The target is a DUF4160 domain-containing protein from Hyphomicrobiales: MQSLHRLGSHMPTVQSFAACKLVIYADDHLPPHFHLKSHGWSCVVDIRSLQITRGSSPVGGTKEALEWAGKNKALLMQKWGEYNERD

The starting binder is a nanobody, numbered sequentially along its chain: EVQLVESGGGVVQPGGSLRLSCAASGFTFRLRYMYWYRQAAGIERELIATIDTDGHGEYVDSVKGRFTISRDNSENTMYLQMNSLRAEDTGLYYCARYVKGPGRKAYWGQGTLVTVSS

Computed backbone of the complex, before any changes:
Amino acid sequence: MQSLHRLGSHMPTVQSFAACKLVIYADDHLPPHFHLKSHGWSCVVDIRSLQITRGSSPVGGTKEALEWAGKNKALLMQKWGEYNERD
Amino acid sequence: EVQLVESGGGVVQPGGSLRLSCAASGFTFRLRYMYWYRQAAGIERELIATIDTDGHGEYVDSVKGRFTISRDNSENTMYLQMNSLRAEDTGLYYCARYVKGPGRKAYWGQGTLVTVSS
Repeated sequence: MQSLHRLGSHMPTVQSFAACKLVIYADDHLPPHFHLKSHGWSCVVDIRSLQITRGSSPVGGTKEALEWAGKNKALLMQKWGEYNERD
Repeated sequence: EVQLVESGGGVVQPGGSLRLSCAASGFTFRLRYMYWYRQAAGIERELIATIDTDGHGEYVDSVKGRFTISRDNSENTMYLQMNSLRAEDTGLYYCARYVKGPGRKAYWGQGTLVTVSS
């Protein structure tokens, strides 16, 4: 059973790619962002601008994920809201 | 009580336009991300657009360039301007708001019907 309460500390994977996984954590802070994570590297990407704001990647490591993210910003904002918007 | 009320649906020919409204009450509208979904017969509801608290909209590819989401926070109302309508846009259109918590609840309106036919 994958029912861990720690969604913010486990990777709720939104999409997987050849070089990395795209993850949105629960209970995270603004601005809306996702993480690209792989063995040995990770970075943080702003959903609105698609700019990498923190971390690093090897050359070409984020290309597929950022192209996908650009076509799926509405889904990413919906997942951010679902996981992070509070009453 | 949270209420979301959609309006503005109707029957139009392909290529036509409609403007949908979502009147919101029972929560602090200006502080919430809002969403438009649609549902065609026999298909699950699909996300079509999102809008953040400062009015920035994002769209799924099937509507990008044709639909525009907007909000008027002083009137607690969200809008969907739909241009260049196609037969595949036919369906019930819902506005939604998510609430983080157990069960990942969403509040939905009752929907407004959009029919695009010759």

All structures and effects on binding are predictions drawn from computer-modelled interfaces, not measurements.

## Mutant 1: positions 32 and 50

For the mutant with R to Y at position 32 and T to Y at position 50, we would expect much weaker binding than for the starting design, which remains the reference (the best design so far). In the reference, R32 of CDR1 forms a salt bridge with target D87 and a hydrogen bond to the R86 backbone, while T50 of CDR2 rests on target A74 and M77. The mutant cannot be placed reliably, so lost charge and added bulk are only possible explanations.

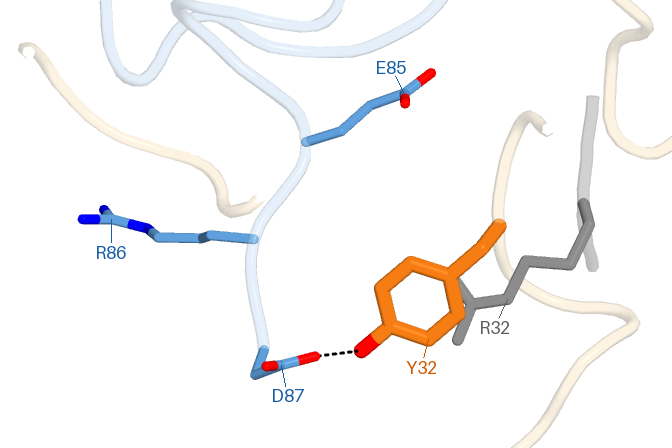
R to Y at position 32, with the old side chain in gray, the new in orange, and target E85, R86 and D87 in blue. The close-ups each come from a single predicted structure, whose polar contacts are dashed; the text follows the consensus of the predictions, so the two can differ.

## Mutant 2: position 58

E to Y at position 58 yields a binder predicted to grip the target more firmly, and it becomes the reference. The CDR2 glutamate lies against target K73 and A74, pairing with the lysine's charge. Tyrosine gives up that salt bridge but still touches both residues, reaches target M77 and hydrogen-bonds to R48. Covering this helical surface seems to be worth more than the charge pair.

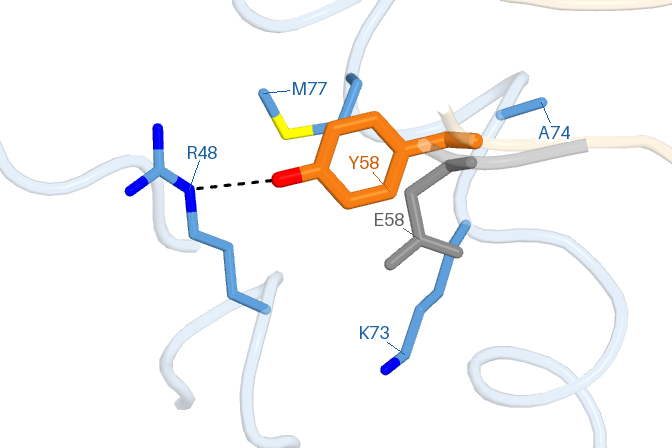
E to Y at position 58, with target R48, K73, A74 and M77.

## Mutant 3: positions 100 and 104

As for K to N at position 100 with R to I at position 104, the nanobody ends up binding far better in the model, and both CDR3 edits enter the reference. Binder K100 pairs with target D27 but sits near the like charge of R86. Neutral N100 instead hydrogen-bonds to the target's Y83 backbone and makes a main-chain bond with E85. Binder I104 lies against target E82 and Y83, as the arginine does. Relief of repulsion and better backbone pairing may explain the gain, although neither edit is tested alone.

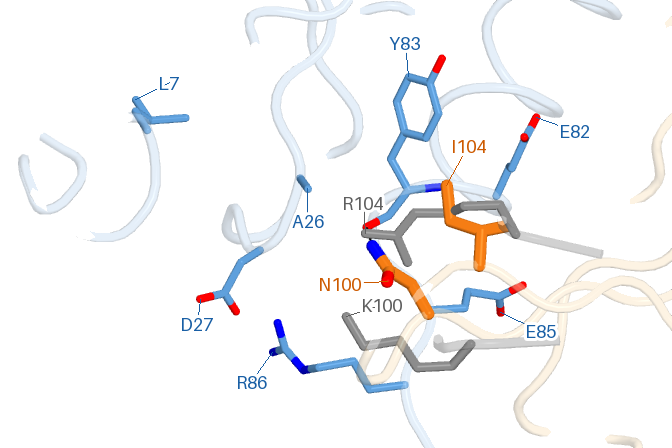
K to N at position 100 and R to I at position 104, with target L7, A26, D27, E82, Y83, E85 and R86.

## Mutant 4: positions 58 and 99

Y to A at position 58 and V to A at position 99 likely make a poorer binder than the reference. Binder A58 still meets target K73 and A74 but falls short of M77. Binder V99 rests on target R86 and D87, whereas alanine only grazes E85 and D87. Reduced packing at either site could account for the decline, and neither edit is kept.

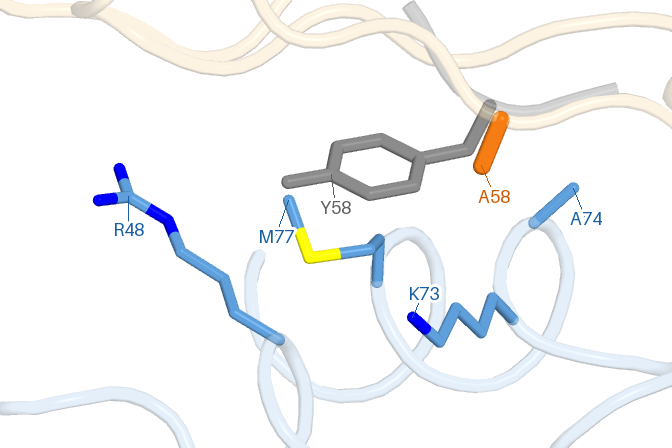
Y to A at position 58, with target R48, K73, A74 and M77.

## Mutant 5: positions 100 and 104

If N to K at position 100 and I to E at position 104 are introduced, binding is predicted to weaken sharply, so the reference stands. The lysine recovers its salt bridge with target D27, but again approaches R86 and loses the backbone bonds to Y83 and E85. The glutamate holds no lasting contact, perhaps because target E82, against which the isoleucine lies, repels it.

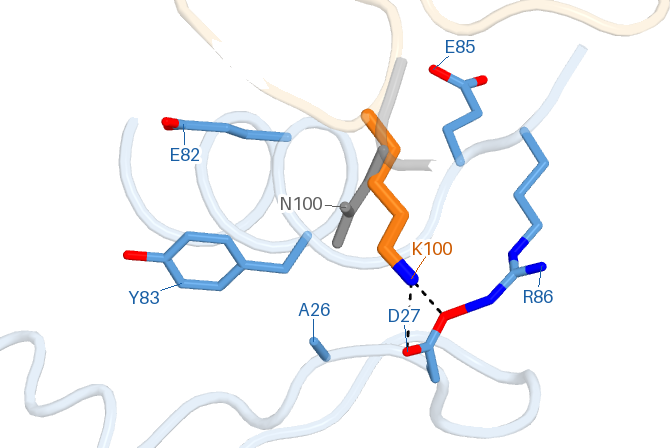
N to K at position 100, with target A26, D27, E82, Y83, E85 and R86.

## Mutant 6: positions 56 and 99

Introduced together, H to T at position 56 and V to N at position 99 improve the computed affinity, and both pass into the reference. Neither residue at binder position 56 engages the target consistently. At position 99, valine offers only packing against target R86 and D87, whereas asparagine touches D87 and hydrogen-bonds to its backbone. Binder R32 also gains a salt bridge with target E85, and binder Y98 a hydrogen bond to target Q78. The contacts point toward position 99, but the edits are not separated.

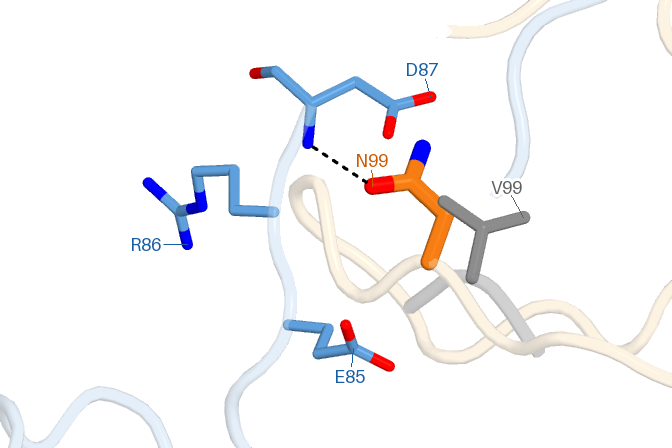
V to N at position 99, with target E85, R86 and D87.

## Mutant 7: positions 98 and 100

For the mutant with Y to N at position 98 and N to Q at position 100, we would expect weaker binding, and the reference is retained. Binder N98 keeps the tyrosine's hydrogen bond to target Q78 and adds one to E85, but no longer packs against Q78. The longer Q100 trades bonds with the target backbone at Y83, E85 and R86 for contact with D87, which binder N99 releases. The new polar contacts apparently do not repay those displaced.

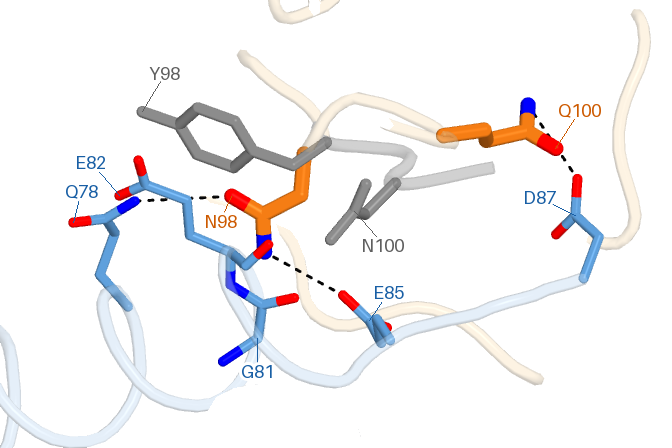
Y to N at position 98 and N to Q at position 100, with the old binder overlaid on the new pose beside target Q78, G81, E82, E85 and D87.

## Mutant 8: positions 52 and 58

D to S at position 52 with Y to F at position 58 yields a binder predicted to hold the target less firmly, and the pair is dropped. Serine loses the aspartate's salt bridge with target R48, although binder D54 forms one instead. Phenylalanine preserves the ring's contacts with target K73, A74 and M77 and also touches R48. Farther away, binder I104 leaves target E82 and Y83. The missing charge is a plausible cause, but the missing hydroxyl cannot be excluded.

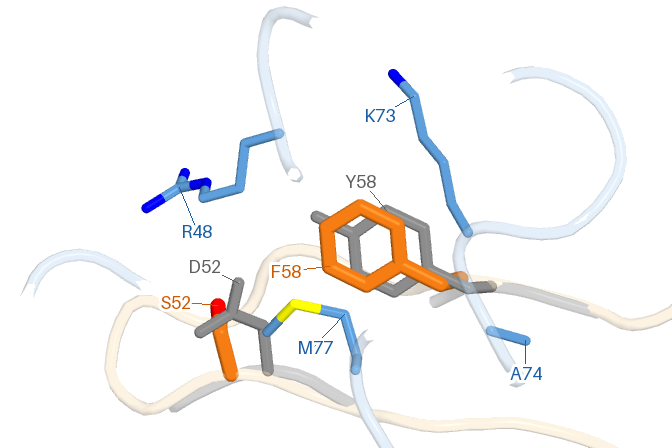
D to S at position 52 and Y to F at position 58, with target R48, K73, A74 and M77.

## Mutant 9: positions 58 and 59

With Y to H at position 58 and Y to L at position 59, modelled binding ends up far worse, leaving the reference unchanged. There, binder Y58 covers target K73, A74 and M77, while binder Y59 only brushes A74. The mutant has no dependable bound structure, so contacts cannot explain the loss.

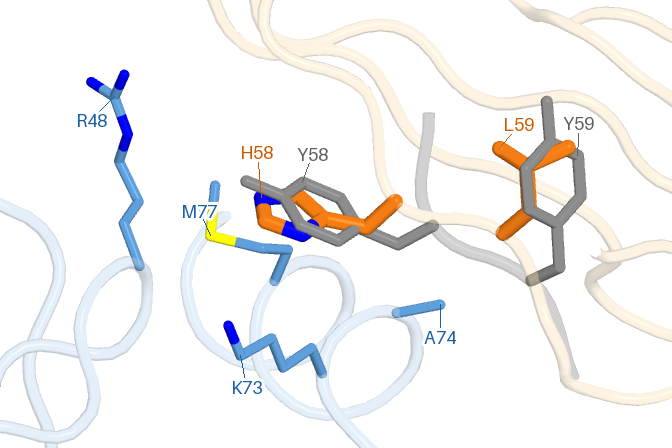
Y to H at position 58 and Y to L at position 59, with target R48, K73, A74 and M77.

## Mutant 10: position 33

Y to T at position 33 likely makes a much poorer binder than the reference and is not carried forward. This CDR1 tyrosine spreads across target M77, W80, G81 and E85 and hydrogen-bonds to R48. Threonine keeps the main-chain bond to target E85 and adds a side-chain bond to it, but loses the packing and the link to R48. A small polar residue seems unable to replace the ring's broad surface.

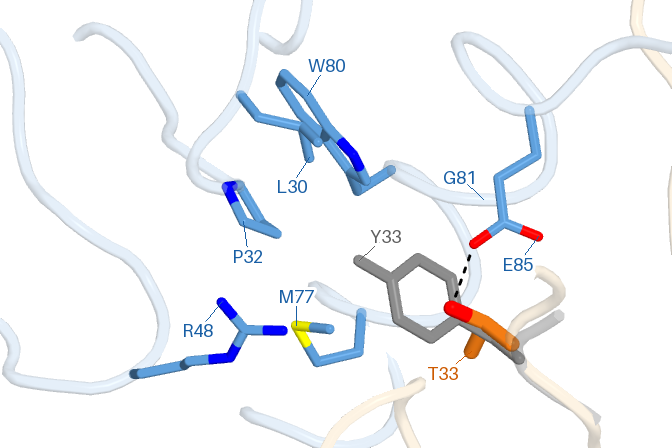
Y to T at position 33, with target L30, P32, R48, M77, W80, G81 and E85.

## Mutant 11: positions 32 and 33

If R to H at position 32 and Y to L at position 33 are introduced, binding is expected to weaken, so neither is kept. Histidine, probably uncharged, offers a hydrogen bond to target D87 in place of the arginine's salt bridges with E85 and D87. Leucine retains contact with target M77 and E85 but not R48, W80 or G81. The decline is milder than with threonine at position 33, suggesting that hydrophobic bulk partly substitutes for the ring.

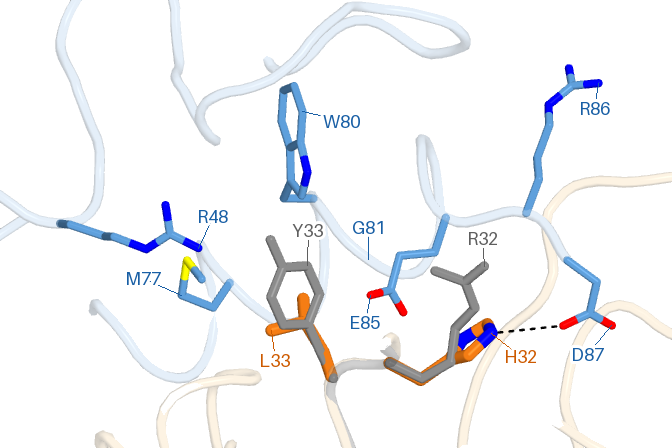
R to H at position 32 and Y to L at position 33, with target R48, M77, W80, G81, E85, R86 and D87.

## Mutant 12: positions 32 and 99

Introduced into the binder, R to K at position 32 and N to W at position 99 severely compromise the predicted affinity, and the reference stands. Lysine keeps the bonds to target D87 and the R86 backbone, but loses the salt bridge with E85. Tryptophan lies against target R86 and D87 and hydrogen-bonds to D87, without the asparagine's bond to its backbone. These modest differences do not readily explain so large a loss.

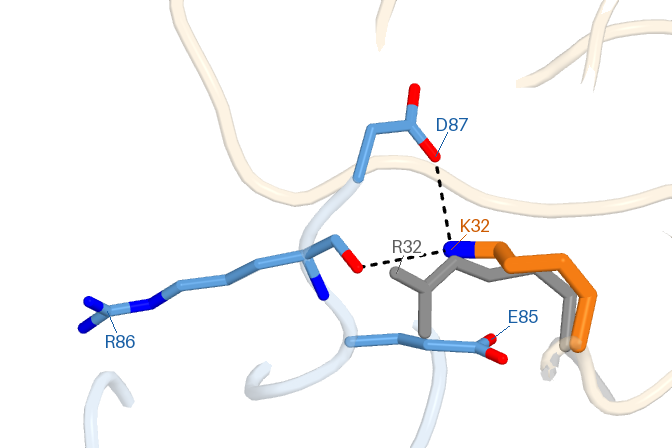
R to K at position 32, with target E85, R86 and D87.

## Mutant 13: position 50

For T to Y at position 50 alone, we would expect far weaker binding than for the reference, which keeps its threonine. That residue hydrogen-bonds to the backbone of target A74 and touches M77. No reliable pose emerges for the mutant, but a ring may simply not fit so close to the helix. This edit could suffice to explain mutant 1, leaving the effect of tyrosine at position 32 unknown.

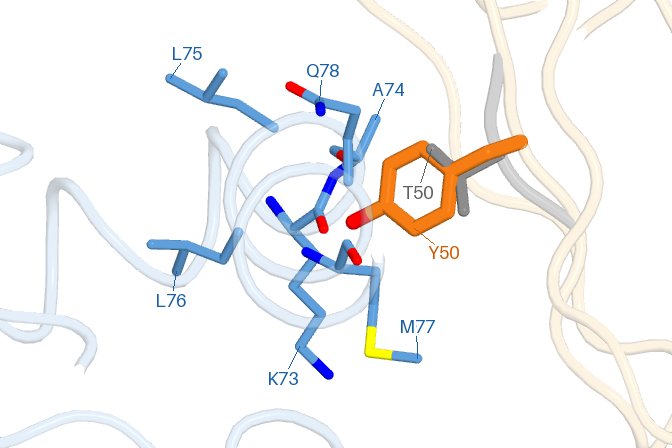
T to Y at position 50, with the mutant overlaid on the earlier design's pose beside target K73 through Q78.

## Mutant 14: position 98

Y to P at position 98 yields a binder predicted to grip far less firmly, and it is set aside. Tyrosine hydrogen-bonds to target Q78 and lies against Q78 and E82, whereas proline finds no stable partner. Binder R32 and N99 also lose their bonds to the target backbone at R86 and D87, respectively. Proline's restricted geometry may therefore disturb CDR3 beyond the edited site.

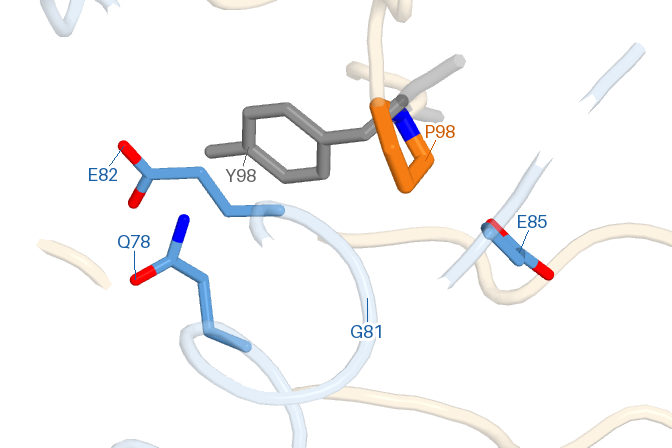
Y to P at position 98, with target Q78, G81, E82 and E85.

## Mutant 15: positions 99 and 104

As for N to K at position 99 with I to H at position 104, the nanobody ends up binding worse in the model, so the reference is retained. Lysine touches target D87 but loses the asparagine's backbone bond and forms no salt bridge in return. Histidine fails to maintain the isoleucine's packing against target E82 and Y83. Either loss may outweigh a new hydrogen bond between binder N100 and target D27.

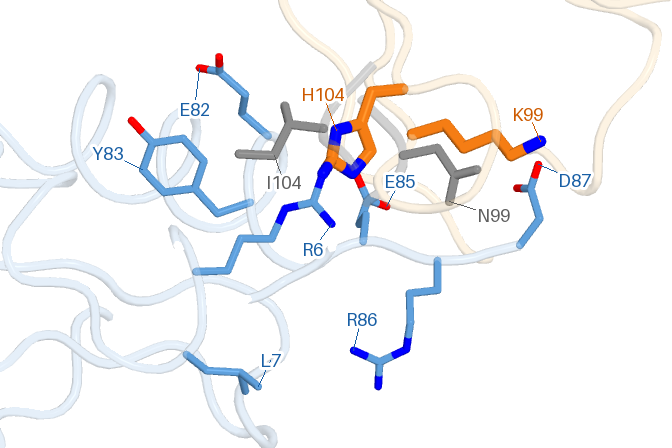
N to K at position 99 and I to H at position 104, with target R6, L7, E82, Y83, E85, R86 and D87.

## Mutant 16: positions 58 and 100

Y to E at position 58 and N to D at position 100 likely make a far poorer binder than the reference, and neither is adopted. The first edit reverses the favorable change of mutant 2, removing the ring from target K73, A74 and M77. The second replaces an amide bonded to the target's Y83 backbone with an acid that cannot donate that bond and may be repelled by target E85. This remains inference, since the mutant's placement is uncertain.

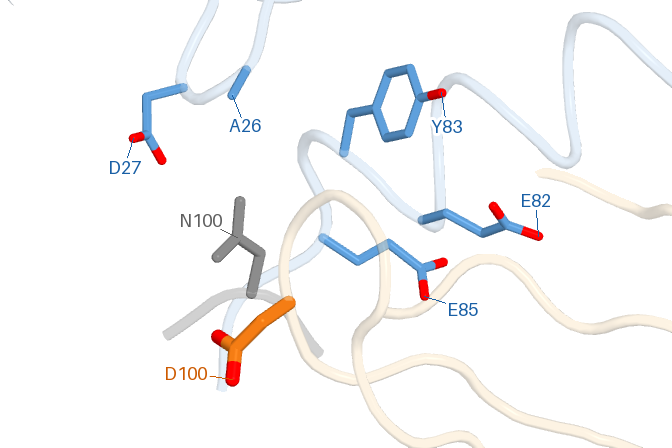
N to D at position 100, with target A26, D27, E82, Y83 and E85.

## What the target favors

The best design overall is mutant 6, predicted to bind far better than the start. It carries H to T at position 56, E to Y at position 58, V to N at position 99, K to N at position 100 and R to I at position 104.

Its sequence is: EVQLVESGGGVVQPGGSLRLSCAASGFTFRLRYMYWYRQAAGIERELIATIDTDGTGYYVDSVKGRFTISRDNSENTMYLQMNSLRAEDTGLYYCARYNNGPGIKAYWGQGTLVTVSS

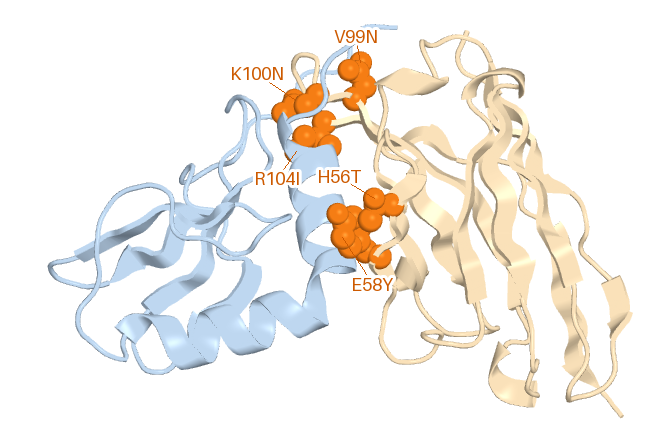
The final complex, with the target in pale blue, the binder in pale orange and side chains that differ from the start as orange spheres.

Against the target's helical surface from K73 to Y83, the predictions favor tyrosines at binder positions 33, 58 and 98 and a small residue such as threonine at 50, each supported by a single edit. Binder Y35 and L47 add packing there, and R97 pairs with target D87, but these three are untested.

The remaining preferences rest on paired edits and are less certain. Around the target's terminal E85 to D87 segment, the predictions favor arginine at binder position 32 for the acidic side chains, and asparagines at 99 and 100 for hydrogen bonds to the backbone. They also favor aspartate at 52 opposite target R48, and nonpolar isoleucine at 104 against target E82 and Y83. They argue against shrinking the binder's aromatic residues, adding bulk at 50, placing proline at 98, or putting charged residues at 99, 100 and 104.